The target is an HMA domain-containing protein from Pseudomonadota.

Target sequence: MPLTTDLCFTVPDMDCGGCVRSITEAIHHLDPAAKVEADLETKLVSIGGVADAKAYAKAIEDAGFTAEPKA

Starting nanobody (VHH), numbered sequentially along the chain: EVKLVESGGGLVQPGGSLRLSCAASGFVSSIDDAAWYRQTPGKQRDLVADIDSGGRTIYGDSVKGRFTISRDNTKNTVYLQMNSLKPEDTAVYYCTANTILLNSPGRFYASWGQGTQVTVSS

Structure prediction before any mutation:
Amino acid sequence: MPLTTDLCFTVPDMDCGGCVRSITEAIHHLDPAAKVEADLETKLVSIGGVADAKAYAKAIEDAGFTAEPKA
Amino acid sequence: EVKLVESGGGLVQPGGSLRLSCAASGFVSSIDDAAWYRQTPGKQRDLVADIDSGGRTIYGDSVKGRFTISRDNTKNTVYLQMNSLKPEDTAVYYCTANTILLNSPGRFYASWGQGTQVTVSS
Repeated sequence: MPLTTDLCFTVPDMDCGGCVRSITEAIHHLDPAAKVEADLETKLVSIGGVADAKAYAKAIEDAGFTAEPKA
Repeated sequence: EVKLVESGGGLVQPGGSLRLSCAASGFVSSIDDAAWYRQTPGKQRDLVADIDSGGRTIYGDSVKGRFTISRDNTKNTVYLQMNSLKPEDTAVYYCTANTILLNSPGRFYASWGQGTQVTVSS
């Protein structure tokens, strides 16, 4: 699955590798097969999977982070 | 583009030992953190062991003292040494890891391996 077609979120409070791990664990709990890319400089999280944007946003927020959909 | 490949599962008698391996390959610079989970049919995946980028480890209560997670950063590989195996350890074991992408410090890619079966039976 190409990463360029993935759903993207800005997660402004993602500031370290530990935050990336918490976010990816939350996403994988929802969608175990999801491919997740996270960039600490841009604060972007790209998700390639089978769930919709609202479900991923909720998973990130339930983990304690802000998820802002990026068009 | 990044692939986690698990190996080392199999059939073993109670009290025996196995060592699982999870190798990251593809466009990967390094493994940042990793974990092993296990799943029996009809149940959720349970955390077995976690290792972070600084080498700090966490173990599930049922495996503490028997299993050891470790890593070899020169091979981008994570291991699970399983000693004193019990029938209740029978499960599919999955590796998961956050990897740092090649030539892209600060960019992480997270995925799961395909799973490897561990069966403990006399």

All structures here are computed, and every effect on binding is a prediction that no experiment has checked.

The binder replacement F108->Y, in CDR3, is predicted to be harmless, ranking about level with the start. Both rings lie against target G17, V20 and L40, and the backbone hydrogen bond to target A38 persists. The added hydroxyl finds no partner, and the working design keeps F108.

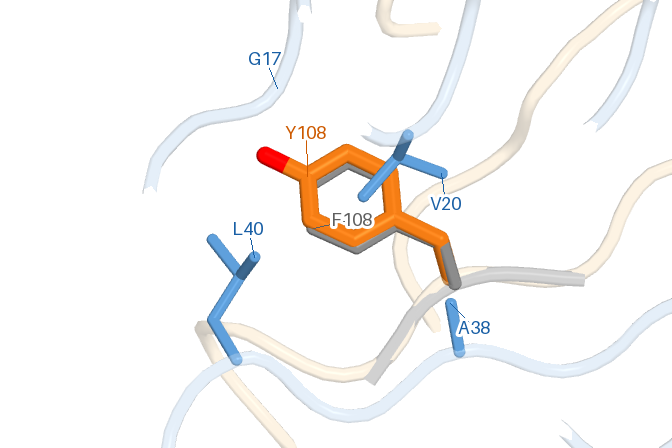
F108->Y beside target G17, V20, A38 and L40, with the old side chain gray, the new one orange and target residues blue. These views use one predicted model apiece and draw its polar contacts as dashes; the text goes by what most predictions agree on, which may be fewer bonds.

D32->K, in CDR1, ranks worse. Binder D32 only grazes target G17, and with lysine the model cannot settle on a binding pose. So faint a contact does not explain the cost of reversing the charge.

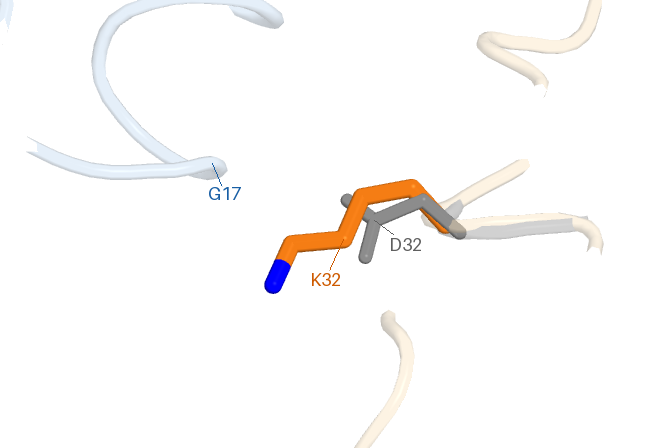
D32->K near target G17, with the variant laid onto the earlier design's pose.

With F108->H, predicted affinity is lower. The phenylalanine covers target G17, V20 and L40, whereas the histidine variant has no reliable placement. A smaller, more polar ring probably suits this nonpolar patch less well.

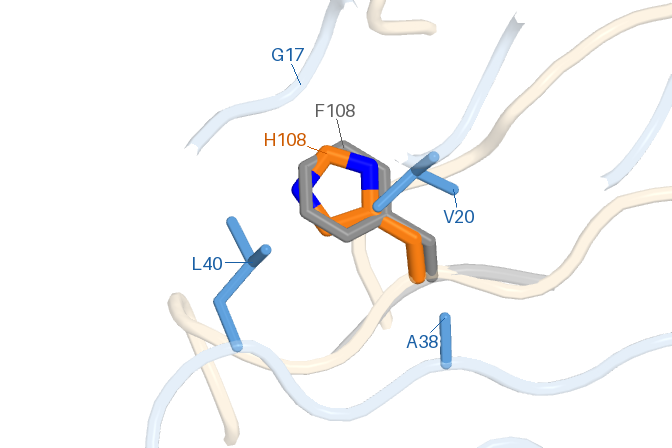
F108->H with target G17, V20, A38 and L40.

F108->M gives a poorer predicted binder. The ring's defined contacts give way to an uncertain pose. Methionine is hydrophobic but flexible, which suggests that nonpolar character alone is not enough here.

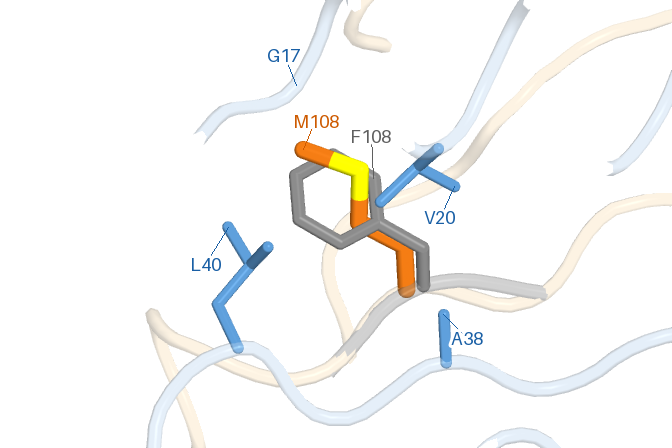
F108->M with target G17, V20, A38 and L40.

F108->I ranks worse, and the model is again unsure how the binder sits. Isoleucine is shorter and branches near the backbone, so it may be unable to span target G17, V20 and L40 as a flat ring does. F108 stays.

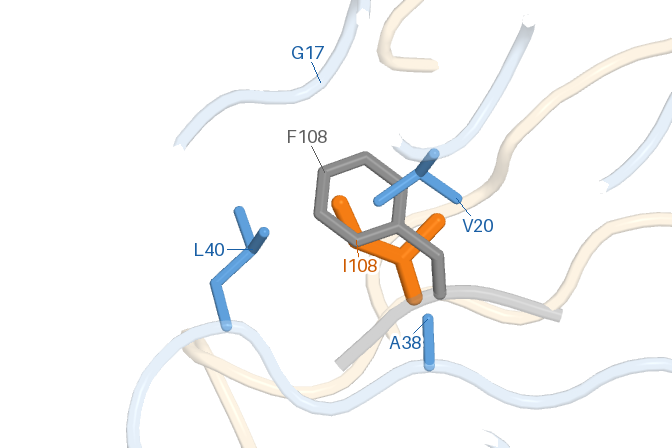
F108->I with target G17, V20, A38 and L40.

The CDR3 variant L101->D is less likely to bind, by the model. Binder L101 makes marginal contact with target E37, and no dependable pose emerges with aspartate. Repulsion between the carboxylates is a plausible cause.

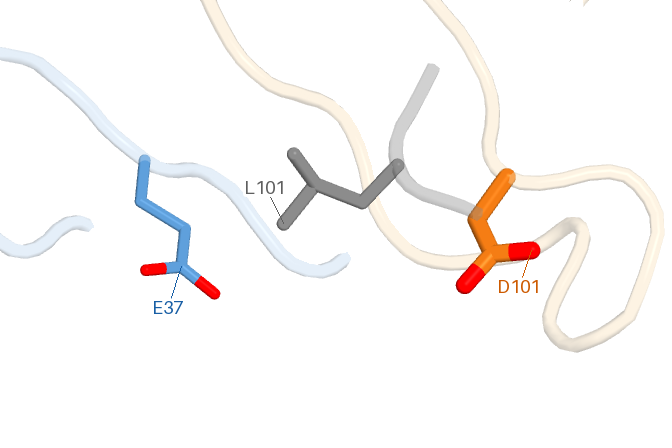
L101->D with target E37.

G106->R, in CDR3, ranks better. Glycine offers only a backbone hydrogen bond to target L40. Arginine keeps it and lays its long side chain against target L40 and E41. This added surface, next to an acidic residue, seems to outweigh both the nearby positive charge of target K43 and the loss of a hydrogen bond from binder W112 to target H28. R106 enters the working design.

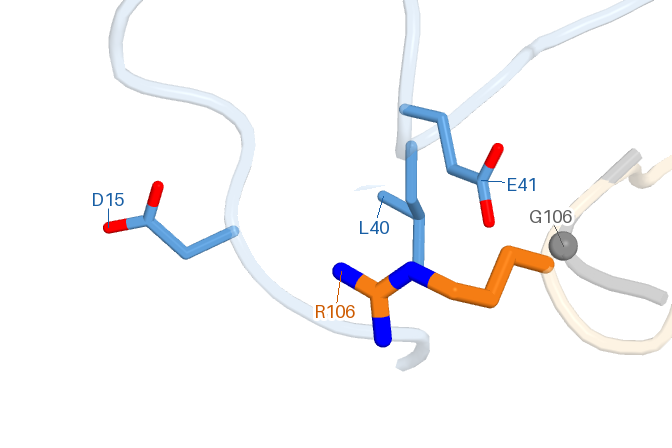
G106->R with target D15, L40 and E41.

T96->M, at the base of CDR3, is predicted to be harmful. Threonine and methionine alike only skim target H28, and elsewhere binder Y109 gains contact with target E37. These contacts do not account for the decline, and T96 is retained.

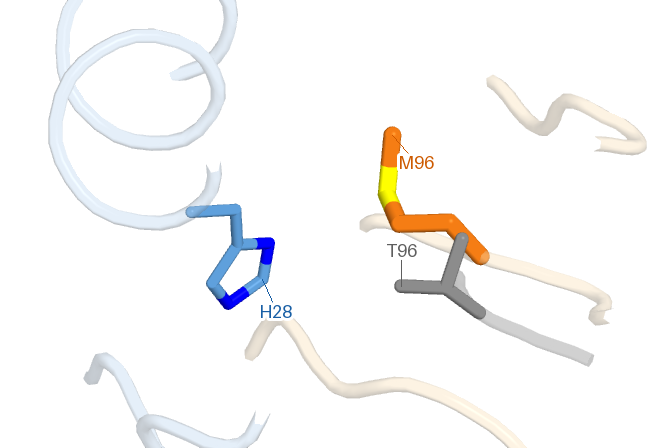
T96->M with target H28.

With D33->S, in CDR1, predicted affinity is much higher. Aspartate forms a salt bridge with target R21, while serine hydrogen-bonds to it and still rests against it. The backbone of binder A34 now bonds to R21 as well. Farther off, binder W112 recovers its hydrogen bond to target H28 and loses the one to the backbone of target P32.

Binder D50 already pairs with target R21, so another carboxylate may add little while being costly to strip of water. A small, neutral serine may also let the arginine reach the binder's backbone. The working design now carries D33->S/G106->R.

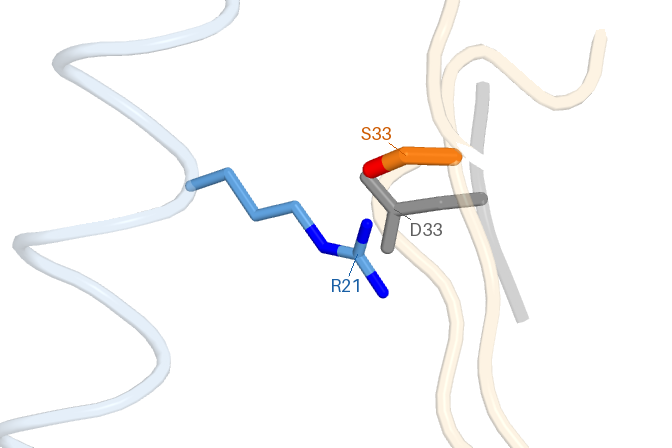
D33->S with target R21.

N98->E, in CDR3, makes a poorer predicted binder. Glutamate preserves the asparagine's contact with target R21 and its hydrogen bond to target T24, and adds a salt bridge to R21. As at binder position 33, burying extra charge near this arginine may cost more than the pairing returns. N98 is kept.

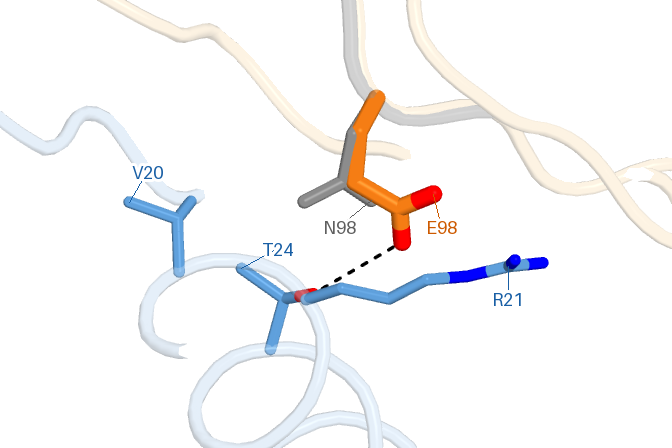
N98->E with target V20, R21 and T24.

I51->L, in CDR2, ranks far worse. Binder I51 hardly reaches target R21, yet the leucine variant cannot be placed with confidence. The contacts leave this unexplained, though the shifted branch might disturb the nanobody's own packing beside D50.

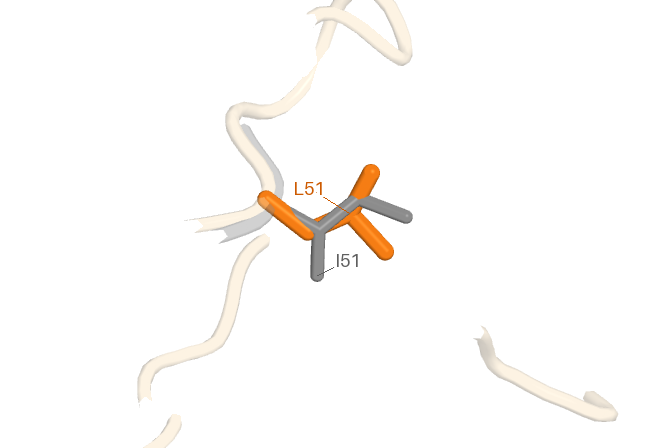
I51->L, with the variant laid onto the earlier design's pose.

A35->T, in CDR1, leaves the design much less likely to bind, by the model. Alanine sits just within reach of target R21, and threonine hydrogen-bonds to it. Binder W112 regains its bond to the backbone of target P32, while binder L101 loses the packing against target E37 that it has in the working design. The bulkier side chain may crowd the space around R21, so the new bonds need not mean a better fit.

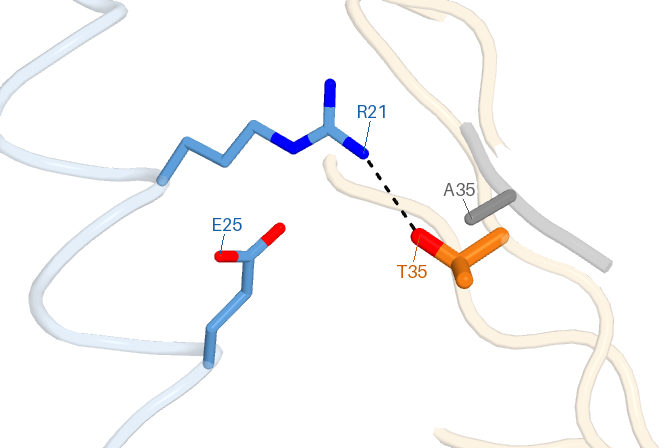
A35->T with target R21 and E25.

For Y109->K, in CDR3, predicted affinity is far lower. Tyrosine lies along target K35, whereas lysine only brushes target V36 and E37. The bond from binder A34 to target R21 and the packing of binder L101 on target E37 both disappear, although binder W112 gains packing and a hydrogen bond at target P32. Trading the ring for a positive charge near target K35 probably loosens the fit along this strand.

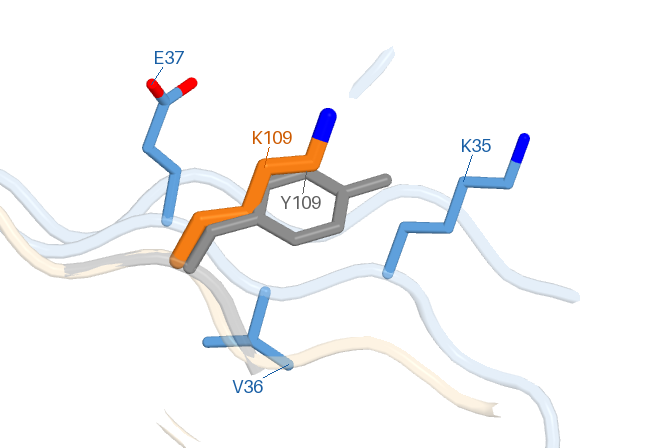
Y109->K with target K35, V36 and E37.

F108->N is predicted to be very harmful. In place of the ring's fit against target G17, V20 and L40, the model finds no convincing arrangement. A short polar amide presumably lacks both the area and the hydrophobicity that this patch calls for.

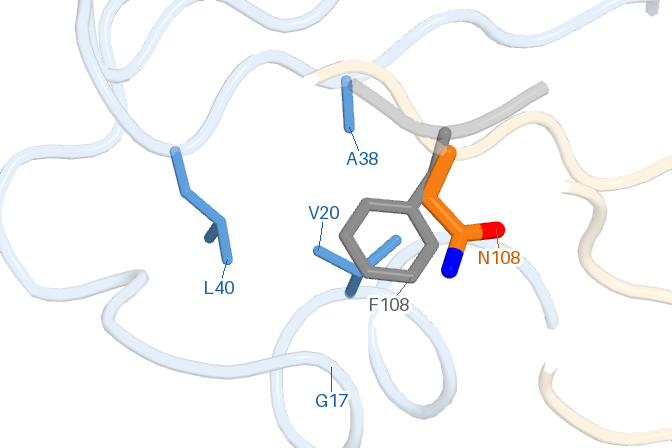
F108->N near target G17, V20, A38 and L40, with the variant laid onto the earlier design's pose.

L102->A, in CDR3, yields a better predicted binder. Neither side chain contacts the target consistently. Elsewhere, binder W112 settles against target P32, and binder R106 comes close to the like charge of target K43. The benefit appears indirect, perhaps through the shape of the loop, and the contacts do not establish its cause. A102 joins the working design.

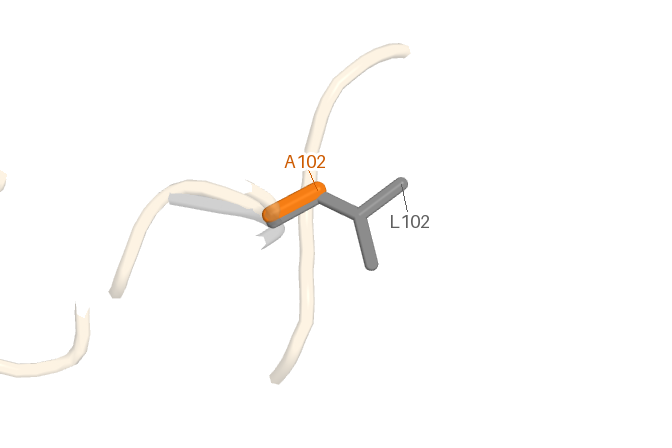
L102->A, with no target residue close enough to be drawn.

Y109->D ranks far worse. The ring's contact with target K35 is gone, and aspartate puts a negative charge near target E37. Packing is also lost between binder L101 and target E37, and between binder W112 and target P32. Repulsion may contribute, but since either charge fares badly here, the missing tyrosine ring is the likelier common cause. Y109 stays.

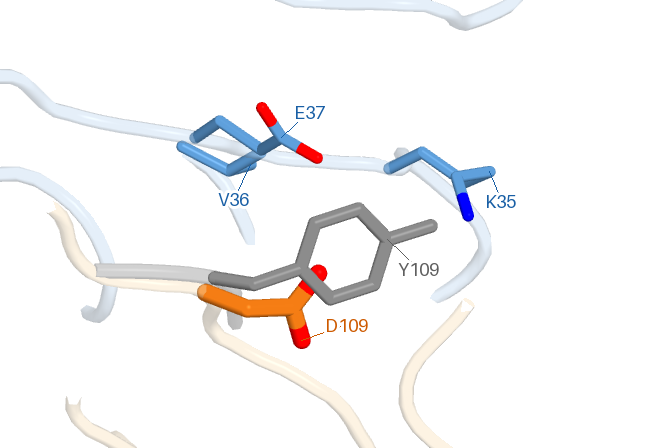
Y109->D with target K35, V36 and E37.

The best design overall is D33->S/L102->A/G106->R. It ranks far better than the start, and its interface is modeled with confidence.

Final sequence: EVKLVESGGGLVQPGGSLRLSCAASGFVSSIDSAAWYRQTPGKQRDLVADIDSGGRTIYGDSVKGRFTISRDNTKNTVYLQMNSLKPEDTAVYYCTANTILANSPRRFYASWGQGTQVTVSS

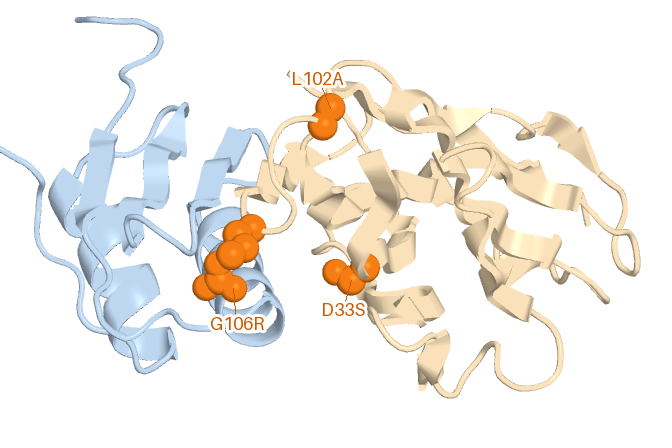
The whole final complex, with the target pale blue, the binder pale orange and the side chains that differ from the start as orange spheres.

The predictions favor a binder whose CDR3 runs along the target's strand, pairing the backbones of binder positions 106, 108 and 110 with target L40, A38 and V36, respectively. Position 108 needs a six-membered aromatic ring, F or Y, over target G17, V20 and L40. Arginines suit the neighboring acidic stretch: in the final model, binder R106 forms a salt bridge with target E41, and binder R107 pairs with target E37 and D39. Binder Y109 lies against target K35, and framework W112 meets target H28 and P32. The roles of binder R107, A110 and W112 rest on modeled contacts alone, since no variant changes them.

Around target R21, the model prefers compact, neutral side chains alongside the salt bridge from binder D50: serine at binder position 33, alanine at 35, and asparagine at 98, where it hydrogen-bonds to target T24. Away from direct contact, alanine is preferred to leucine at binder position 102.

On the binder, the predictions argue against H, M, I or N at 108, K or D at 109, acids at 33, 98 or 101, and threonine at 35. They also favor leaving D32, I51 and T96 in place, despite their minimal contact with the target. An extra salt bridge or hydrogen bond to target R21 does not by itself raise predicted affinity.